# Designing a minibinder for a plant glutathione peroxidase

How does a small protein grip a surface where exposed aromatic rings sit among polar side chains and open backbone? It has to cover the greasy patches while supplying partners for the polar groups it takes away from water. That is the problem at this loop-rich site on a probable phospholipid hydroperoxide glutathione peroxidase from flowering plants.

Target sequence: MASQSKTSVHDFTVKDAKGQDVDLSIYKGKLLLIVNVASQCGLTNSNYTELSQLYDKYKNQGLEILAFPCNQFGAQEPGDNEQIQEFACTRFKAEFPIFDKVDVNGDNAAPLYKHLKSSKGGLFGDSIKWNFSKFLVDKEGNVVERYAPTTSPLSIEKDIKKLLETA

Starting binder, 65 residues: QLSEDDEVYLLEYYFDEENNEYKALLVLKREGGQPYEAFIAYNVKTGELKVELAPIDEKDFEQFR

Here is the predicted structure of the unmutated complex.
């Protein structure tokens, strides 16, 4: 059989903030919102605030938010994983998982992000354009939507509710 | 072409030294039209200007007004 590259987000392994492997198959049956984040972006305060609101509202209904720090957009995520965790937790009460810092574009892009981009391209190409690009992944691990950096997390709530209500 | 009644808001910009480009994120709305986010890259070595537009909801545009 011709090998297809990984077709489900659940087929990927990422690193947590402590450098430990996390097999994303642990999120089978969860709706995932995957976001590249930064601490020093003009979009930071609104996005973290609203992501925390969504997580608080839907975490017990099957939503998981997977945040990936990335320094590729204006070097706006310069801190190490501990600094990033403290910033998110103390400023925004972020309880969703924040993973090891990754590249999202270029040759060294995380395999997960290569998959996300190939699954849902933007209007003028696949590359991630800015901090706070968002991908929605259904409970079977299929990438179902991509949202622009300026799309607020609360604007995604309608899609989240719809997908949580379906199997 | 934008007019005086169109809205344009620069949200952020930076210089990408690796690619010799100024990169900018902005939102814009022509009068009575669909709002957009715009990604701009201007290469200071070649003079090439790249503009990429993506539609956004009116609600998302209003947060930057």
């Amino acid at each position: 059989m011709a090998s297809q590259s990984k077709t489900s987000v659940h087929d990927f392994t990422v690193k947590d903030a402590k450098g430990q492997d996390v097999d994303l198959s642990i999120y089978k049956g969860k709706l995932l919102l995957i976001v590249n984040v930064a601490s020093q972006c003009g979009l930071t305060n609104s996005n973290y605030t609203e992501l925390s609101q969504l997580y608080d509202k839907y975490k017990n209904q099957g939503l998981e938010i997977l945040a990936f720090p990335c320094n590729q957009f204006g070097a706006q995520e310069p801190g190490d994983n501990e600094q990033i965790q403290e910033f998110a937790c103390t400023r925004f009460k972020a309880e969703f998982p924040i993973f090891d810092k990754v590249d999202v574009n270029g040759d060294n892009a995380a395999p997960l992000y290569k998959h996300l981009k190939s699954s849902k391209g933007g209007l003028f190409g696949d590359s991630i354009k800015w901090n706070f690009s968002k991908f929605l992944v259904d409970k079977e691990g299929n990438v179902v939507e991509r949202y622009a950096p300026t799309t607020s997390p609360l604007s995604i709530e309608k899609d989240i509710k719809k997908l949580l209500e379906t199997a | 072409q934008l007019s005086e009644d169109d809205e344009v808001y620069l949200l952020e910009y930076y210089f990408d030294e690796e690619n010799n480009e100024y990169k900018a994120l902005l939102v814009l709305k022509r009068e009575g039209g669909q709002p957009y986010e715009a990604f701009i890259a201007y290469n200071v070595k070649t003079g090439e200007l790249k503009v990429e537009l993506a539609p956004i909801d009116e609600k998302d545009f209003e947060q930057f007004r």

The binder's strands face target W130 and its neighbours, while its helix meets target L43 and the stretch from T150 to S155. All structures and shifts in binding described here are computed, not measured. Each design is built from the running best and compared with it.

## 1. E37F

Does the E37F variant hold on to the target more tightly?

Result: Seemingly not; its predicted grip loosens greatly. On the binder's third strand, E37 lies against target A148 and T150 and hydrogen-bonds to T150, including its backbone. Phenylalanine cannot make those bonds, a plausible cause, though the variant cannot be placed reliably on the target. The starting design remains the running best.

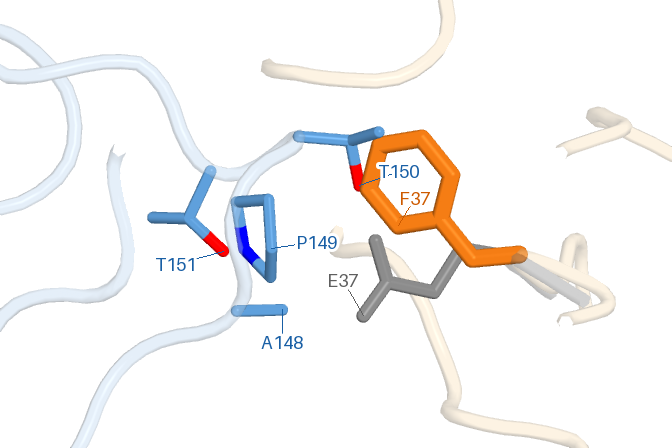
E37F, overlaid on the earlier pose near target A148 and T150, with the old side chain gray, the new one orange and target residues blue. Throughout, dashed lines are the polar contacts of just the one model drawn; a bond that most other predictions lack is treated as absent in the text.

## 2. F39Y and A54G

Do F39Y and A54G weaken or strengthen binding to the target?

Result: They strengthen it, by prediction. Binder Y39, on the third strand, keeps phenylalanine's contacts with target K129 and W130 but leaves P149. On the fourth strand, G54 grazes target L123 and F124, where alanine had no stable contact. Binder K23 now reaches target W130, while binder E37 loses its backbone bond. Neither change can be credited alone, and both enter the running best.

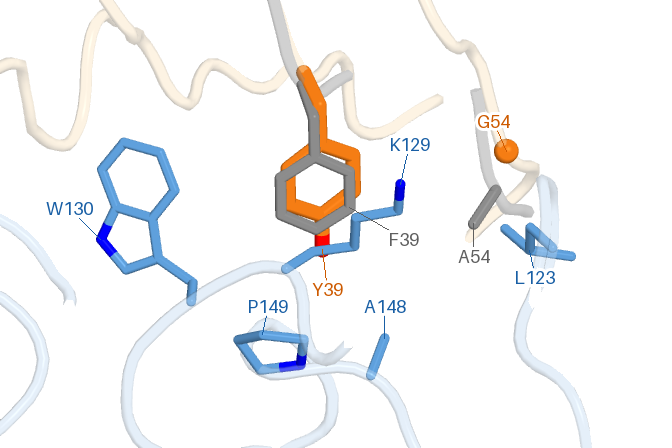
F39Y and A54G with target L123, K129, W130 and P149.

## 3. E52D and D60E

Is the E52D, D60E variant a weaker or stronger partner for the target?

Result: Weaker, the prediction suggests. Binder position 52, on the fourth strand, still rests on target F124 and forms a salt bridge with K129. Helix position 60 still touches target T151 and hydrogen-bonds to S155 and the S152 backbone. Unchanged contacts leave the loss unexplained, and both changes are dropped.

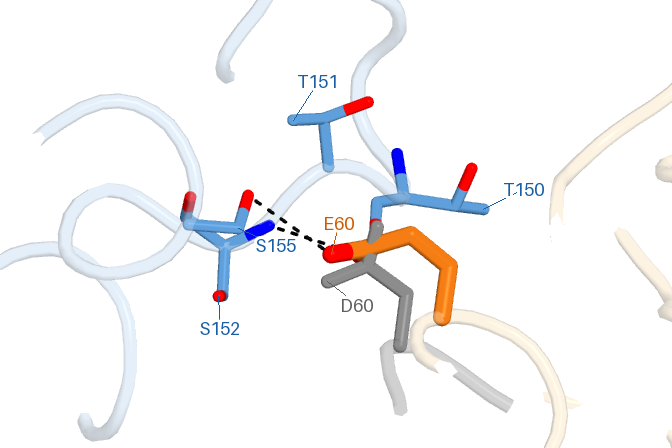
D60E beside target T151, S152 and S155.

## 4. Y39S

Does the Y39S variant grip the target more tightly?

Result: Seemingly not; its computed hold is much looser. Serine still touches target K129 but loses W130, and binder L25 comes away from target T150. Binder E37 regains its backbone bond and E52 packs against target K129, without making up the difference. Both phenylalanine and tyrosine reach the tryptophan, so a large ring probably matters here. Y39 stays.

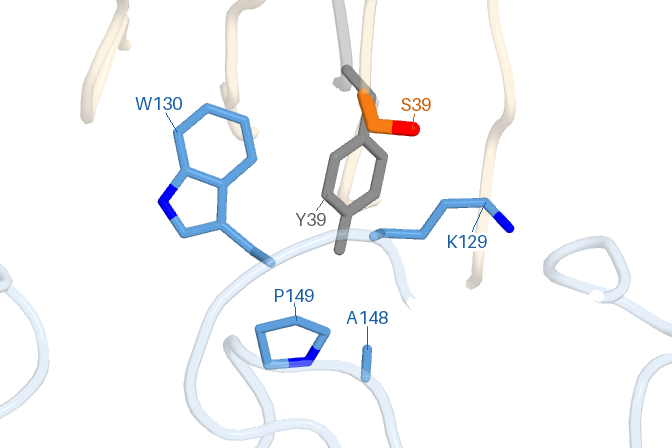
Y39S near target K129 and W130.

## 5. E12F and F64M

Do E12F and F64M weaken or strengthen binding?

Result: They weaken predicted binding sharply. Binder E12, on the first strand, touches target W130 and hydrogen-bonds to Q76 and the G42 backbone. Binder F64, on the helix, covers target L43 and T150. The pair removes a hydrogen-bond acceptor and a flat ring, but no trustworthy pose emerges to show which matters. Neither is kept.

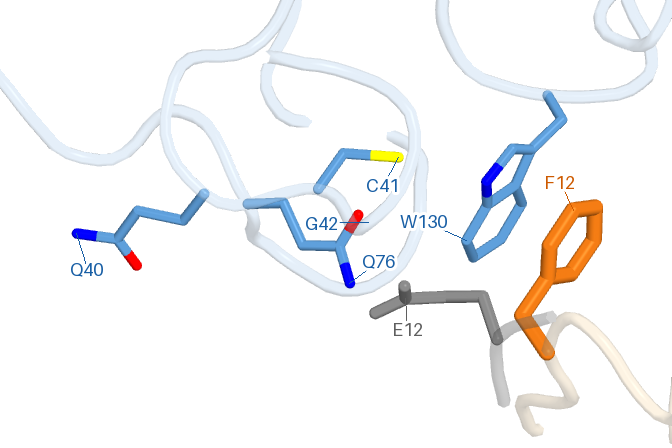
E12F among target C41, G42, Q76 and W130.

## 6. E37P and F64Y

Is the E37P, F64Y variant a weaker or stronger partner?

Result: Weaker, as modelled. Binder P37 touches target T150 without glutamate's hydrogen bond, and Y64 loses target L43 and only brushes T150. Binder Y39 also leaves target W130, and D60 loses its bond to target S155. Proline suits strands poorly and may contribute, but the changes are not separated. Both are discarded.

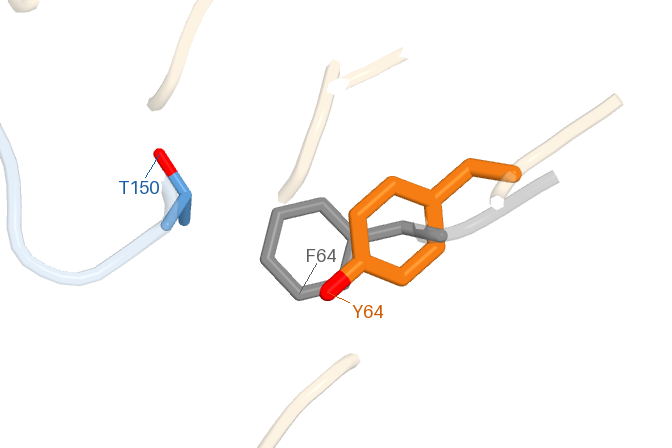
F64Y near target T150, with the old binder overlaid on the new pose.

## 7. A24L and L25V

Does the A24L, L25V variant hold on more tightly?

Result: Seemingly not; its expected grip is far looser. On the binder's second strand, A24 only skims target W130, whereas L25 spans W130 and T150. Valine may be too short for that gap, or the added bulk at 24 may interfere. With no dependable pose, both ideas remain guesses. The running best stands.

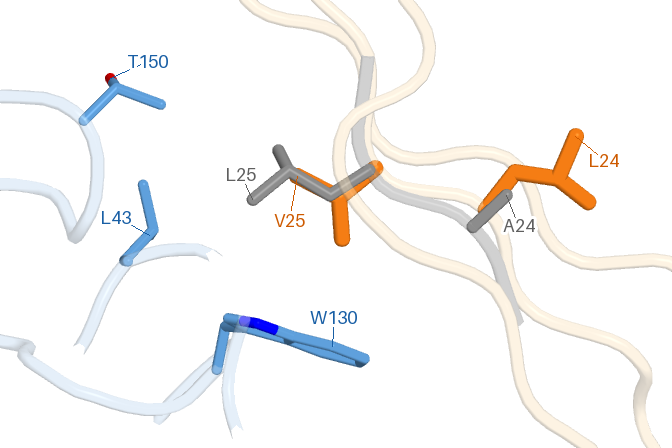
A24L and L25V with target L43, W130 and T150.

## 8. I56P

Does I56P weaken or strengthen binding?

Result: It weakens it greatly, by prediction. Binder I56, in the loop before the helix, has only a glancing contact with target T150, and proline has no stable contact. Farther along, binder D60 loses target T151 and its bonds to S152 and S155. Proline's restricted backbone probably shifts the helix. The change is dropped.

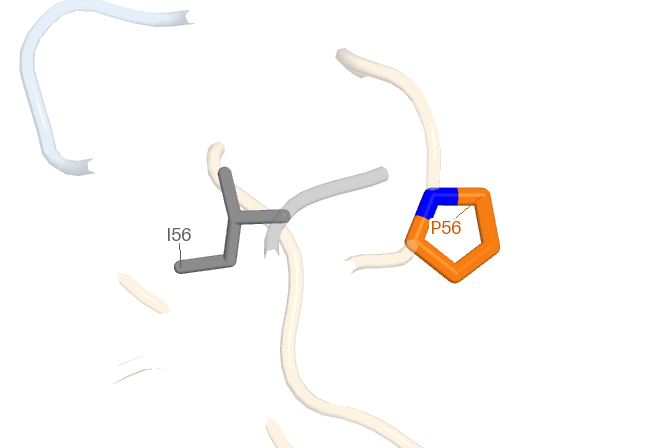
I56P, with the old binder overlaid on the new pose and no target residue near enough to draw.

## 9. G54I and F64S

Is the G54I, F64S variant a weaker or stronger partner?

Result: Apparently neither, in the prediction. Binder I54 settles against target L123 and F124, which glycine only grazes, while S64 gives up target L43 and most contact with T150. Binder E37 gains contact with target P149 and the T150 backbone, but L25 and Q63 lose target T150, and E52 loses target F124. Gains and losses may cancel. Neither change is carried forward.

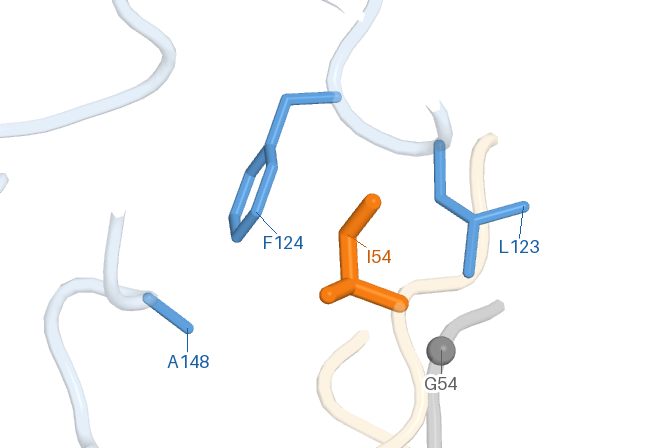
G54I beside target L123 and F124.

## 10. E37L

Does the E37L variant hold the target more tightly?

Result: Seemingly not; its modelled grip loosens a great deal. Leucine touches target L123 and F124 as well as T150, but forfeits the hydrogen bond to T150. Binder K23, L25 and D60 lose links to target W130, T150 and S155, respectively. Like phenylalanine and proline, leucine lacks a polar tip, which this position appears to need. E37 stays.

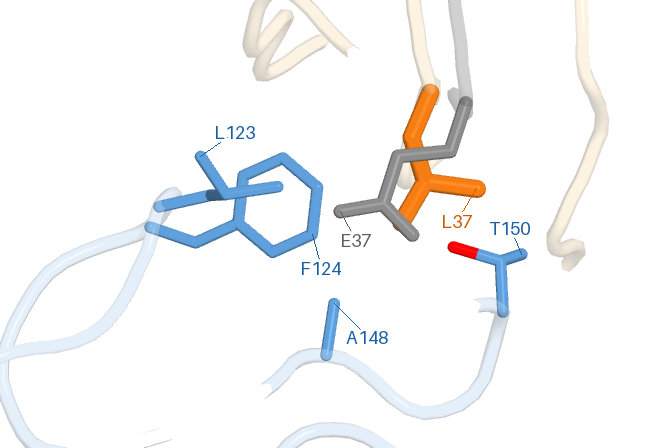
E37L among target L123, F124 and T150.

## 11. L53M and I56M

Do L53M and I56M weaken or strengthen binding?

Result: They strengthen computed binding. Binder position 53, on the fourth strand, skims target F124 before and after, as loop position 56 does target T150. Flexible methionines may settle more easily, but the contacts do not account for the gain or assign it to either change. Both join the running best.

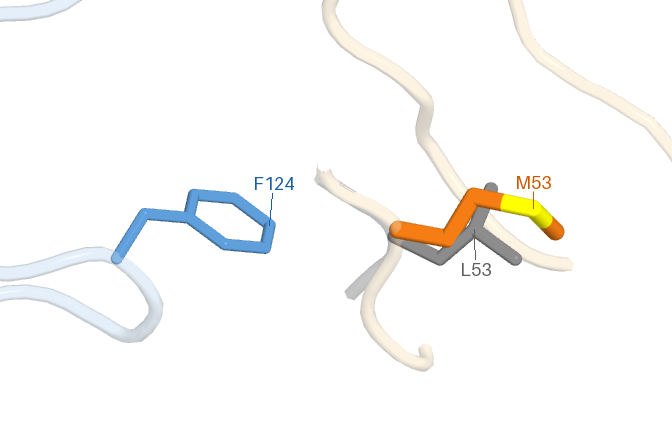
L53M next to target F124.

## 12. E12G and L25A

Is the E12G, L25A variant a weaker or stronger partner?

Result: Much weaker, the prediction indicates. Binder G12 loses the bonds to target G42 and Q76, and A25 keeps target W130 but not T150. Binder K23 and Y39 also leave the tryptophan. Binder M56 and D60 gain contact with target T150, and D60 adds a bond to S152, yet trimming both side chains probably strips too much from around W130. Neither change is kept.

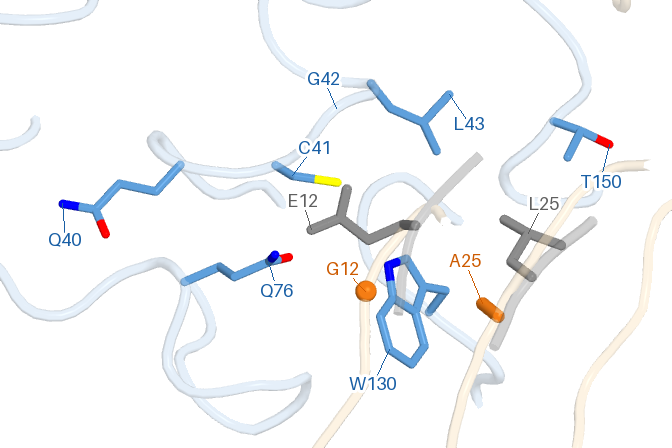
E12G and L25A with target G42, Q76, W130 and T150.

## 13. A24F

Does the A24F variant hold on more tightly?

Result: Seemingly not; its predicted grip stays similar. Like alanine, binder F24 only brushes target W130. Neighbouring side chains on a strand point opposite ways, so it probably faces away from the surface L25 covers. This tolerance for bulk makes L25V the likelier culprit in design 7. A24 is retained.

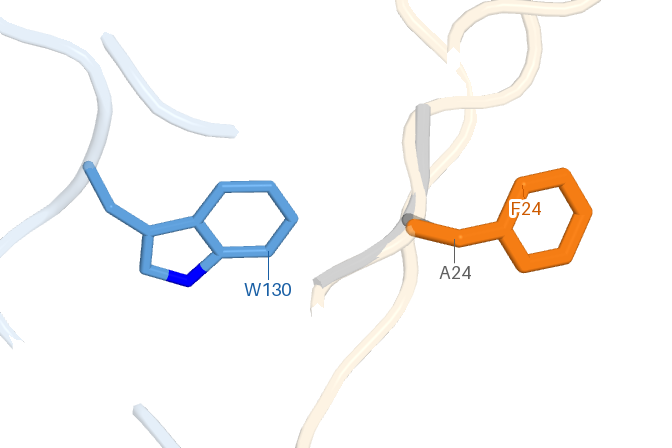
A24F near target W130.

## 14. Y13L and Q63L

Do Y13L and Q63L weaken or strengthen binding?

Result: They weaken it markedly, as computed. On the binder's first strand, position 13 loses its faint contact with target W130. On the helix, L63 cannot reproduce glutamine's bond to the target T150 backbone and merely grazes target E50 and S152. Binder E12 gains target C41. Leucine seems ill suited to the polar setting at 63, though Y13L may share the blame. Both are dropped.

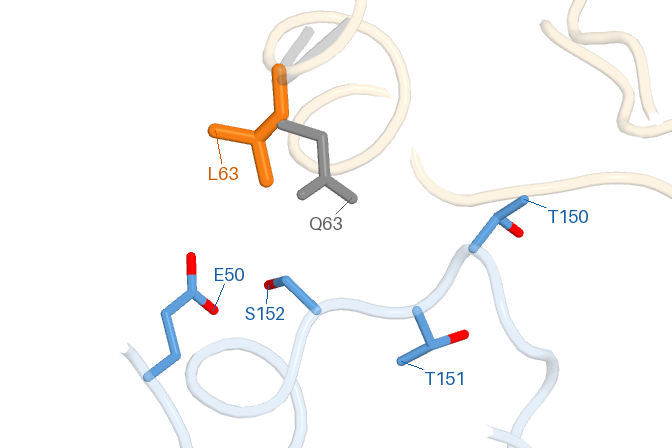
Q63L near target E50, T150 and S152.

## 15. E12D

Is the E12D variant a weaker or stronger partner?

Result: Stronger, it appears from the prediction. Binder D12 keeps the bonds to target Q76 and the G42 backbone, adds one to W130, and packs against C41 and G42. Binder L11 now touches target L43. One carbon shorter, aspartate seems to place the same charge where it fits more snugly. E12D enters the running best.

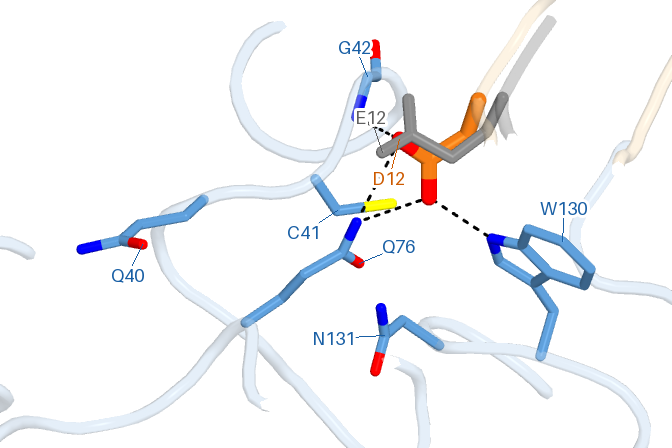
E12D among target C41, G42, Q76 and W130.

## 16. Q63R and F64Y

Does the Q63R, F64Y variant grip more tightly?

Result: Seemingly not; its computed hold is about the same. Binder R63 trades the target T150 backbone bond for a salt bridge with target E50, a bond to S152 and contact with L154. Binder Y64 keeps target L43 and T150 and bonds to the T150 backbone itself. The new polar links may only repay the cost of shedding water. Neither change is adopted.

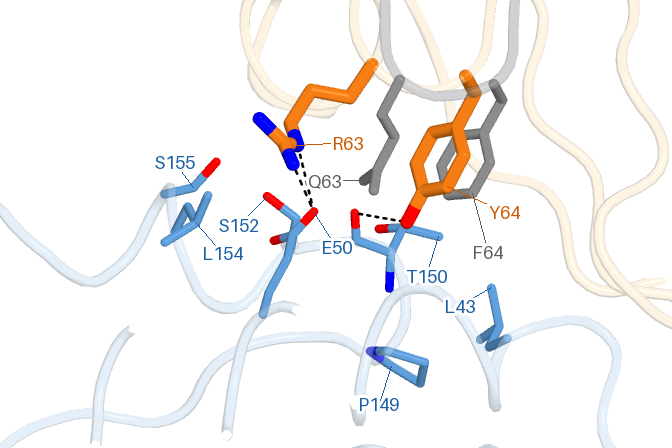
Q63R and F64Y with target L43, E50, T150, S152 and L154.

## 17. K59V and F64Y

Do K59V and F64Y weaken or strengthen binding?

Result: They weaken predicted binding. On the binder's helix, V59 skims target T150, where lysine had no stable contact. Binder Y64 keeps target L43 and bonds to S46 but leaves T150, which binder M56 now contacts. Binder D60 loses target T151, S152 and S155, as in design 8, suggesting a displaced helix. Either change could be responsible, and both are dropped.

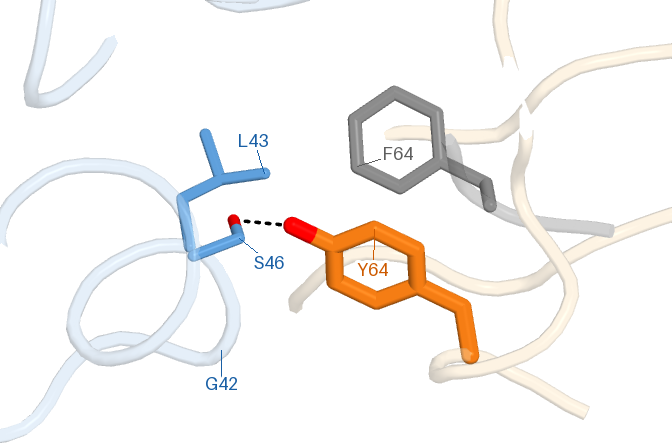
F64Y near target L43 and S46, with the old binder overlaid on the new pose.

## 18. K50E and Q63R

Is the K50E, Q63R variant a weaker or stronger partner?

Result: Apparently neither, as modelled. Binder position 50, on the fourth strand, has no stable target contact with either charge. Binder R63 again gives up the target T150 backbone to pair with target E50 and S152, seemingly an even exchange. The running best is unchanged.

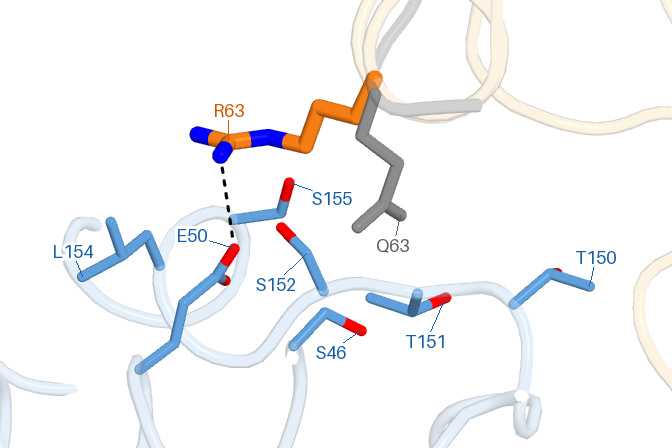
Q63R beside target E50, T150 and S152.

## 19. D12E and M56V

Does the D12E, M56V variant hold on more tightly?

Result: Seemingly not; its predicted grip is far looser. Binder E12 keeps the bonds to target G42 and Q76 but loses the W130 bond and the packing on C41 and G42. Binder L11 leaves target L43, although D60 adds a bond to target S152. Binder V56, like methionine, only skims target T150. Undoing design 15 probably explains some of the loss, and valine may add to it. Neither change is kept.

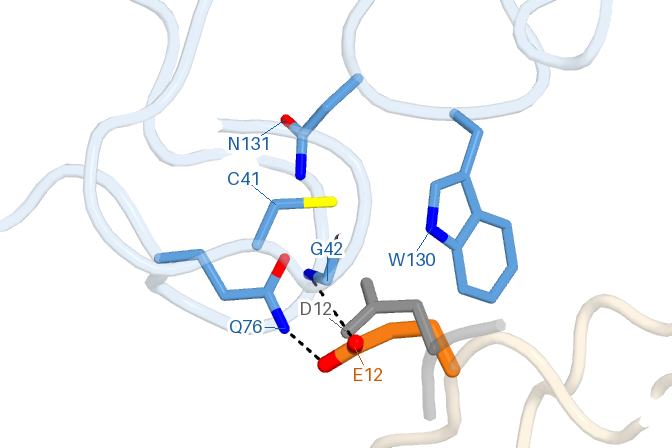
D12E among target C41, G42, Q76 and W130.

## What does this target want from a binder?

The best overall is design 15, which carries E12D, F39Y, L53M, A54G and I56M. It has a confidently modelled interface and is predicted to bind far better than the start.

Final sequence: QLSEDDEVYLLDYYFDEENNEYKALLVLKREGGQPYEAYIAYNVKTGELKVEMGPMDEKDFEQFR

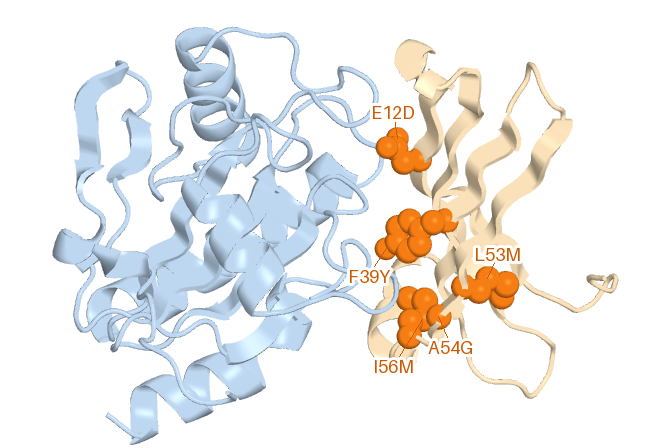
The final complex, with the target pale blue, the binder pale orange and the side chains that differ from the start as orange spheres.

The predictions favor surrounding target W130. Binder D12 supplies a short acid that bonds to it, to Q76 and to the G42 backbone. An aromatic ring at binder 39 and leucine at 25 cover the tryptophan, joined by K23 and Y14. Y14 also meets target F73 and G74, but is never varied.

They also favor polar partners for target T150 to S155: glutamate at binder 37, aspartate at 60, and glutamine or arginine at 63. Binder E52 pairs with target K129, and F64 covers target L43, although these positions are changed only alongside others. Methionines at binder 53 and 56 are favored as a pair.

The predictions argue against hydrophobic replacements at binder 37, a small side chain at 39 and proline at 56, and less directly against shortening L25 or removing the acid at 12. Extra contacts alone are not enough, and every design that breaks the bond between binder D60 and target S155 is predicted to bind more weakly.